Ranking substitutions in a nanobody against an HPt domain-containing protein

The target, an HPt domain-containing protein from Colwelliaceae: MALTQHHHIDLTLINGYLEALDIVVIQQMLDLYIQQSELNLTAINSAVVNADQKTWQEQCHKMKGSAASAGLSQVHQKLILLEKSTEDSEIKAQHLHELRLLNQQAVAAFQQWLKEQ

The starting binder, a nanobody (VHH) of 122 residues: QVQLQESGGGLVQPGGSLRLSCAASGFDVSLNRVSWVRQAPGEGREWVSSIRIRKGGTYYDDSVKGRFTIARDNVKNTLYLLMDSLKSDDTAVYYCTTKVFDFDQFGLIEVWGQGTQVTVSS

Folding the sequences together gives this model.
């Protein structure tokens, strides 16, 4: 396994899932995460556009929980930092761009890890 | 609703045999690692046997190896524990257990049956 894939995903957690569950179930979990994270990111974008601090915090919190349970360590850590940020909309827009990229990278690493199993 | 229901326990003499069943609902027993665990009075829970999904097979604690056989019926969605050459030390409540991914809570949860009593005495 490549070291860059390892820092995107919590291999201890994900290997624990694989010990208990067939790979088909783990793929289903990832598919649900992908769908839910896109809904979260869309709502976060609207919160940035509308300067809606309440929605920003709620959606970051929801995505943080999903990312932790899916073992997406860097996405989880980014959301810990962002959840209660009161920075202005332009800075939050930069954070959202970084979060989208990080989420895409983490999902790709997880999908590659699944192929190797 | 994910559930496990054990049955088939009873009173048996040393050297006797029993077949325990674990009927599963709400998940596919072929897609989950499923285990038998037992608990004697006043003791902690002791792993007995597991059946793994893809790269596995069957696994047994040393104390039951050669005497117990774990099996799975995917059509009936049921796990079995065939127990032969029973000893007084096998007296316990026997549980089946698994972990399932709960898509509503988005997390792994542990599921246990209510247990079935096996008593081995002369």
């Amino acid at each position: 396994m490549a070291l860059t894939q390892h820092h995107h995903i919590d291999l201890t957690l994900i290997n624990g899932y694989l010990e208990a569950l067939d790979i088909v179930v783990i793929q289903q979990m990832l598919d649900l995460y992908i769908q839910q994270s896109e809904l979260n990111l869309t709502a976060i974008n609207s919160a940035v556009v509308n300067a809606d601090q309440k929605t920003w915090q709620e959606q970051c919190h929801k995505m943080k929980g999903s990312a932790a349970s899916a073992g997406l360590s860097q996405v989880h850590q980014k959301l810990i930092l962002l959840e209660k940020s009161t920075e202005d909309s332009e800075i939050k827009a930069q954070h959202l761009h970084e979060l989208r990229l990080l989420n895409q990278q983490a999902v790709a690493a997880f999908q590659q890890w699944l192929k190797e199993q | 609703q994910v559930q496990l229901q054990e049955s088939g326990g009873g009173l048996v003499q040393p050297g006797g045999s029993l077949r325990l069943s674990c009927a599963a609902s709400g998940f596919d027993v072929s897609l989950n690692r499923v285990s038998w665990v037992r608990q004697a009075p006043g003791e902690g829970r002791e792993w007995v046997s597991s059946i793994r999904i893809r790269k596995g097979g069957t696994y047994y604690d040393d104390s039951v190896k050669g005497r117990f056989t774990i099996a799975r019926d995917n059509v009936k969605n049921t796990l079995y524990l065939l127990m032969d050459s029973l000893k007084s030390d096998d007296t316990a409540v026997y549980y089946c257990t698994t972990k399932v991914f709960d898509f509503d809570q988005f997390g792994l949860i542990e599921v246990w049956g209510q247990g079935t009593q096996v008593t081995v005495s002369s």

The site is mostly helical. It takes in target residues from Y17 to Y33, including L21 and D22 in a loop, along with S66, S69 and A70. All three of the nanobody's binding loops, CDR1 to CDR3, reach it. Numbering is sequential along each chain and follows no antibody scheme. Nothing here is measured: every structure and outcome is a prediction. Each mutant is made from the best design so far, the incumbent, and compared with it.

The first substitution is F101W in CDR3, where the phenylalanine rests against target L21 and M29. The binder bearing F101W is predicted to engage the target far more tightly than the starting design, and becomes the incumbent. Tryptophan keeps both contacts and adds target Y17 and S69, although binder F106 loses touch with target A70. The larger ring probably fills space that phenylalanine leaves open.

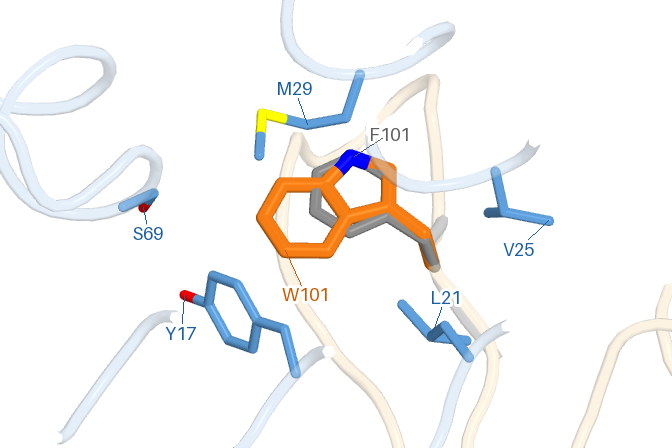
F101W beside target Y17, L21, V25, M29 and S69, with the old side chain in gray, the new one in orange and target residues in blue. Only one of the repeated predictions is pictured each time, with dashes for its possible hydrogen bonds; some don't hold up in repeat predictions, and the text doesn't count them.

L31A changes a CDR1 leucine that lies against target D22 and V25 and makes a backbone-to-backbone hydrogen bond with D22. This mutant is expected to bind less avidly than the incumbent and is set aside. The hydrogen bond survives, but both packing contacts go, presumably because a methyl group is too short to make them.

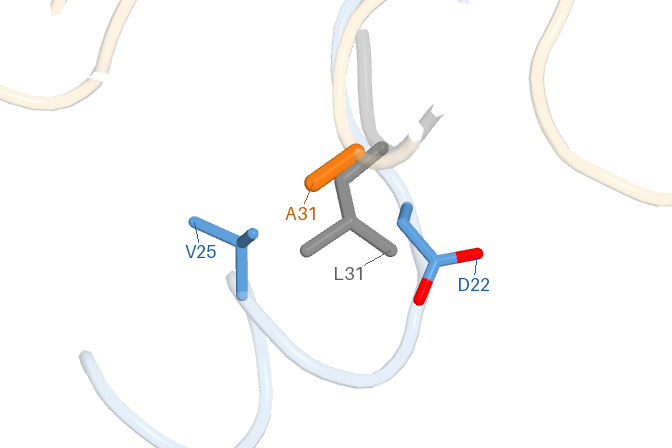
L31A with target D22 and V25.

L108D replaces a CDR3 leucine in contact with target Y17 and L21. The model suggests that it leaves affinity far lower than before, so L108 stays. The mutant cannot be placed reliably on the target, and its contacts are unknown. A plausible cause is the cost of stripping water from a charged carboxylate beside two largely nonpolar side chains.

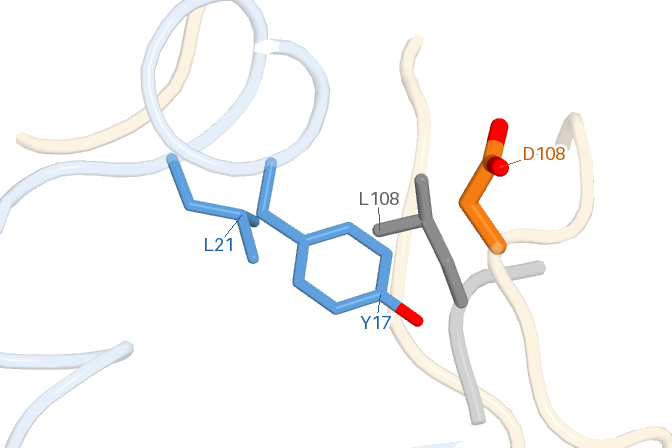
L108D, overlaid on the earlier design's pose, with target Y17 and L21.

W101V/L108Y alters two CDR3 residues that both touch target Y17 and L21, with W101 also reaching M29 and S69. The predicted change in binding is a large decrease, and the incumbent stands. No dependable bound structure emerges. Valine may leave a cavity and tyrosine may crowd its neighbors, but their effects cannot be separated.

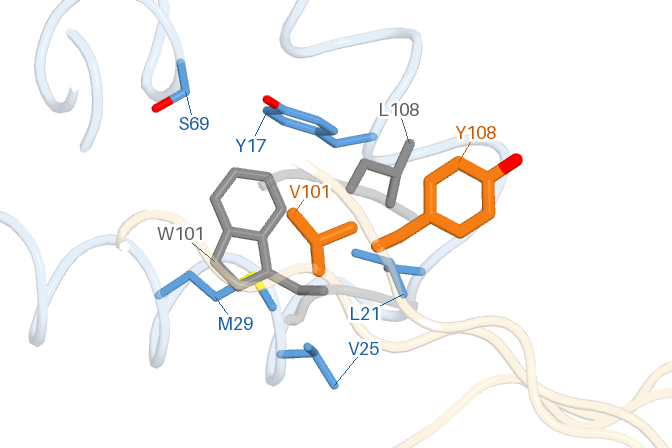
W101V/L108Y with target Y17, L21, V25, M29 and S69.

N32T falls in CDR1, where the asparagine only grazes target A20 and L21. With this substitution, binding is expected to increase, and the mutant becomes the incumbent. Threonine grazes the same two residues, while binder R33 stops packing against target A20. These contacts do not explain the gain.

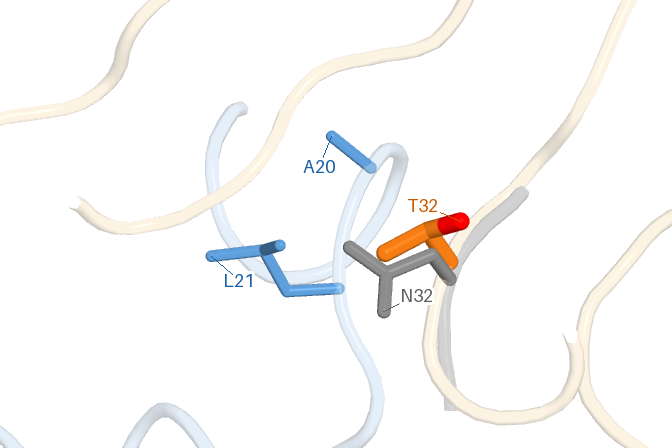
N32T with target A20 and L21.

F106M exchanges a CDR3 ring that sits among target M29, L32, Y33, S66 and S69, at a position whose backbone hydrogen-bonds to S69. The binder bearing F106M is predicted to engage the target far less tightly than the incumbent and is dropped. Methionine keeps the hydrogen bond but packs against M29 alone, and a salt bridge that the incumbent makes between binder R54 and target D22 disappears. Being hydrophobic is apparently insufficient here: a thin, flexible chain cannot cover the same surface as a flat ring.

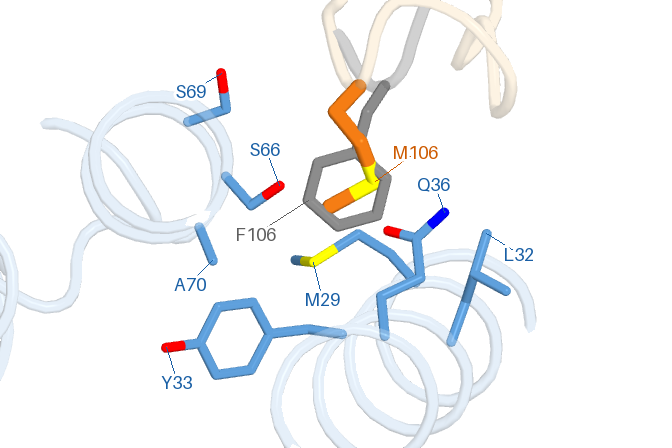
F106M with target M29, L32, Y33, Q36, S66, S69 and A70.

F103L acts on another CDR3 phenylalanine, which lies along target Q28, M29 and L32. By the prediction, this mutant should bind far less avidly than the incumbent, so F103 is retained. Leucine merely brushes L32, and the bridge from binder R54 to target D22 is again lost. The ring's reach is probably needed to span this stretch of helix.

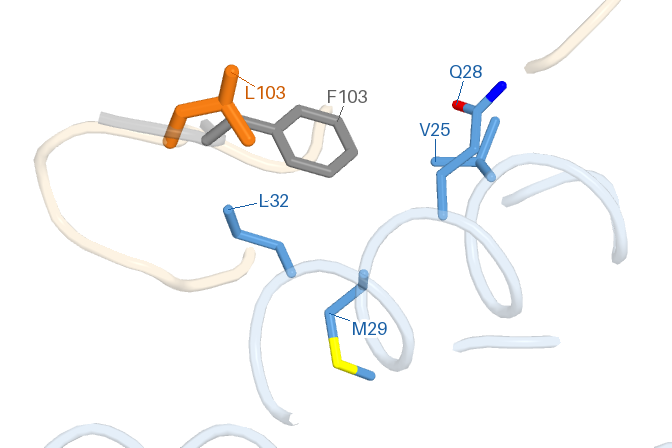
F103L with target V25, Q28, M29 and L32.

R33V replaces a CDR1 arginine that, in the incumbent, forms a salt bridge with target E19 and a backbone-to-backbone hydrogen bond with target A20. The model suggests that affinity stays about where it was, and the incumbent is unchanged. Valine gives up the salt bridge, keeps the hydrogen bond and settles against A20. Either the new packing offsets the loss, or the charge pair contributes little, as is common where water competes for both partners.

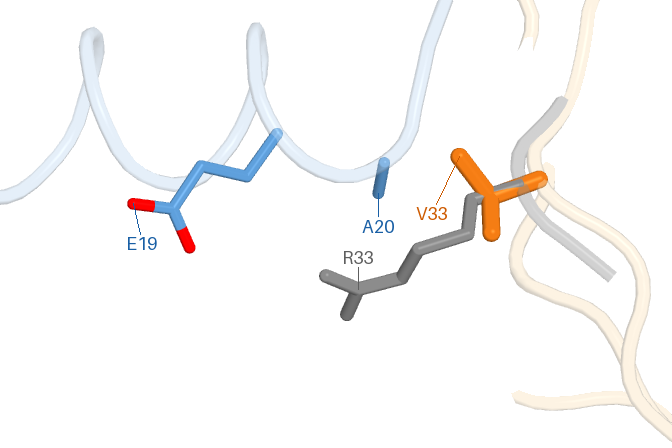
R33V with target E19 and A20.

F106S returns to the ring that contacts target M29, L32, Y33, S66 and S69. The computed effect on binding is a steep decrease, and the mutant is discarded. Serine retains only the backbone hydrogen bond to S69. As with methionine, that bond persists while packing is lost, which points to the ring as the valuable part of this residue.

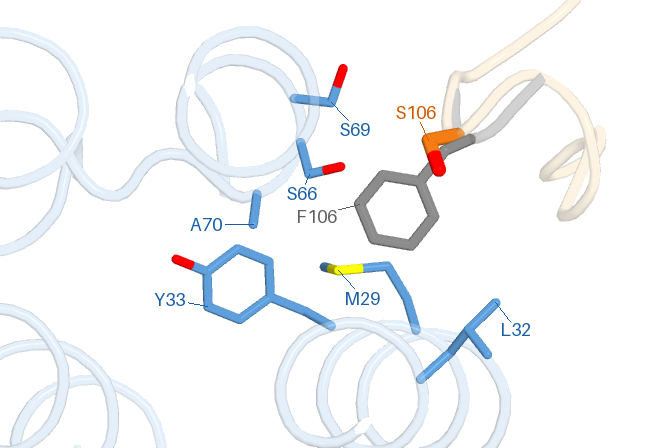
F106S with target M29, L32, Y33, S66, S69 and A70.

W101F restores the starting residue where tryptophan touches target Y17, L21, M29 and S69. Binding is expected to fall sharply relative to the incumbent, so W101 stays. Phenylalanine here reaches only Y17 and M29. Binder F106 regains target A70, while binder R54 loses its bridge to target D22. The reversal agrees with the first mutant: the broader ring appears to matter with either asparagine or threonine at binder position 32.

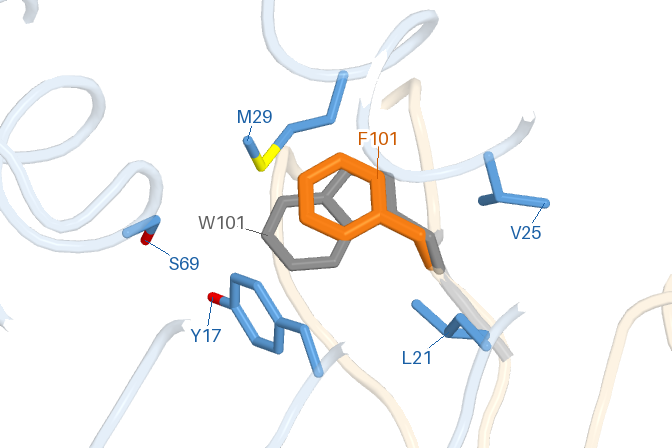
W101F with target Y17, L21, V25, M29 and S69.

R33K/F106K puts lysine at two positions. Binder R33 bonds to target E19 and A20, and F106 occupies the patch formed by target M29, L32, Y33, S66 and S69. The binder bearing both is predicted to engage the target far less tightly than the incumbent and is not kept. K33 preserves the arginine's salt bridge and backbone bond, and binder L108 picks up target A20. K106 keeps its backbone bond but packs only against S66. Position 106 is the likelier cause, given the other mutants there, though neither lysine is tested alone.

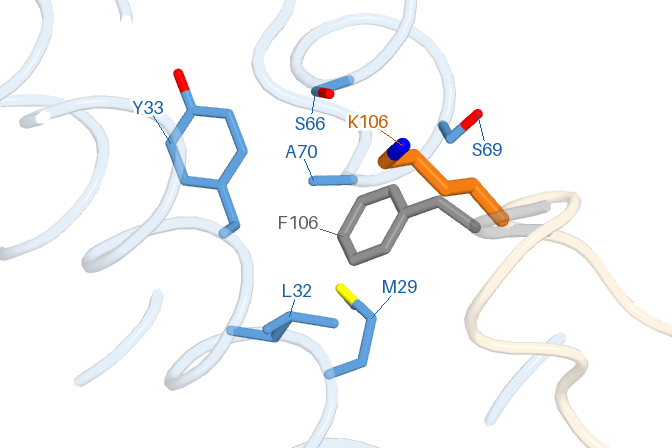
F106K with target M29, L32, Y33, S66, S69 and A70.

V34T changes a CDR1 residue with no lasting contact with the target. The mutant is expected to bind about as well as the incumbent, which stays. Threonine makes no steady contact either. Swapping a methyl for a hydroxyl preserves the branched shape and probably changes little that the target encounters.

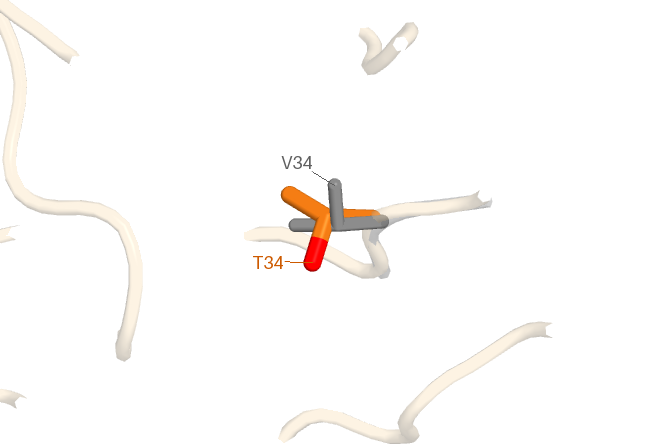
V34T, with no target residue near enough to be drawn.

I53F/G107E combines substitutions in CDR2 and CDR3. Binder I53 lies against target A20, L21 and D22, whereas G107 has no consistent contact. The model suggests that the pair leaves affinity higher than before, and both pass into the incumbent. F53 keeps the isoleucine's contacts and adds target E19, whose backbone also gains hydrogen bonds from binder R33 and R52. E107 just skims target S69. A closer fit around E19 could account for the gain, but replacing a glycine might also stiffen CDR3, so neither substitution can take the credit alone.

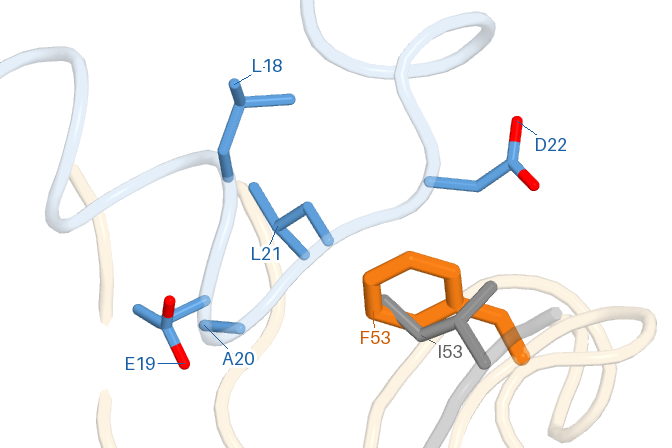
I53F with target L18, E19, A20, L21 and D22.

T32V revisits the CDR1 position where threonine lightly touches target A20 and L21. The predicted change in binding is essentially none, and T32 remains. Valine touches the same pair just as lightly. The hydroxyl thus seems dispensable, and the advantage over asparagine may lie in the branched shape that threonine and valine share.

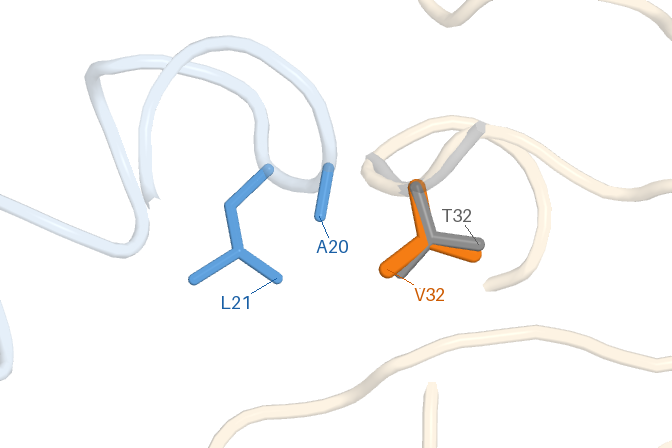
T32V with target A20 and L21.

F53I/W101F brings back two starting residues. Binder F53 covers target E19 through D22, and W101 meets target Y17, L21, M29 and S69. For this mutant, binding is expected to decrease, and the incumbent holds. I53 contacts only L21 and D22, and F101 only Y17 and M29. Binder R33 and R52 lose their hydrogen bonds to the target E19 backbone, and binder R54 no longer packs against D22, though F106 recovers target A70. The earlier results at position 101 make W101F the main suspect. The drop is milder than for W101F alone, but the two are judged against different incumbents.

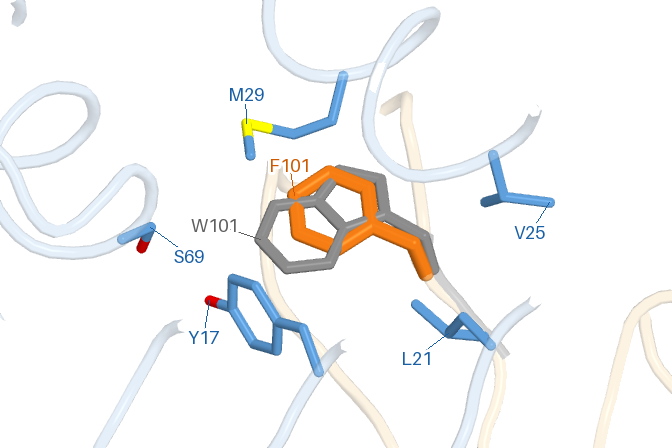
W101F with target Y17, L21, V25, M29 and S69.

F53N puts a small polar side chain in place of the ring lying over target E19, A20, L21 and D22. In the model, this mutant should bind much as the incumbent does, so F53 is kept. Asparagine packs only against D22 but also hydrogen-bonds to it. Binder R33 loses its bond to the target E19 backbone, and R54 its packing against D22. The new hydrogen bond may make up for these losses, which suggests that position 53 need not be aromatic.

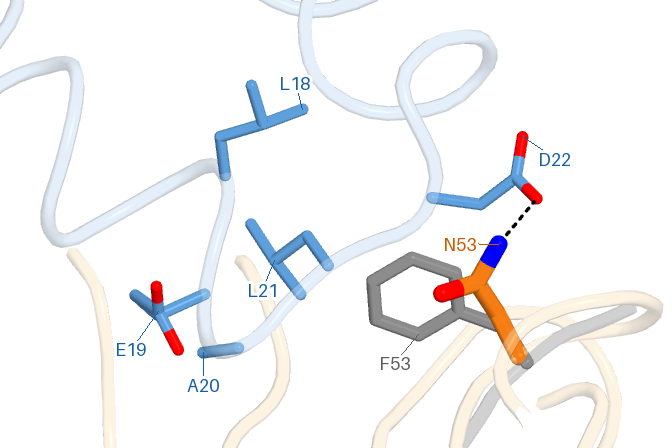
F53N with target L18, E19, A20, L21 and D22.

The best design overall carries N32T/I53F/F101W/G107E. It is predicted to bind far better than the start, and its interface is modelled with confidence.

Its sequence: QVQLQESGGGLVQPGGSLRLSCAASGFDVSLTRVSWVRQAPGEGREWVSSIRFRKGGTYYDDSVKGRFTIARDNVKNTLYLLMDSLKSDDTAVYYCTTKVWDFDQFELIEVWGQGTQVTVSS

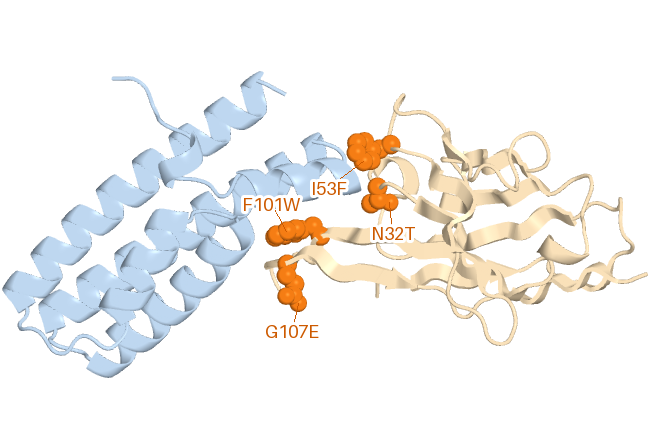
The whole final complex, with the target in pale blue, the binder in pale orange and the side chains that differ from the start as orange spheres.

Against this target, the predictions favor a cluster of large hydrophobic side chains in CDR3, with three aromatic residues gathered around target M29. Binder position 101 does best with tryptophan, which also spans target Y17, L21 and S69. Phenylalanine is favored at 103, along the helix from target V25 to L32, and at 106, where it links target M29, L32 and Y33 with S66 and S69. Leucine suits binder position 108, against target Y17 and L21, and also position 31 in CDR1, against target D22 and V25.

Around target E19 to D22, the predictions allow more choice. Binder L31 and R33 make backbone hydrogen bonds there, and in the final model binder R33 and R52 form salt bridges with E19, as R54 does with D22. Even so, valine serves about as well as arginine at binder position 33. Position 32 favors a small branched residue, threonine or valine, and position 53 accepts phenylalanine or asparagine, both assessed only alongside E107.

The changes to avoid, by these predictions, are shortening binder L31 to alanine, placing a charge at 106 or 108, and trading the aromatic residues at 101, 103 or 106 for smaller side chains, even hydrophobic ones.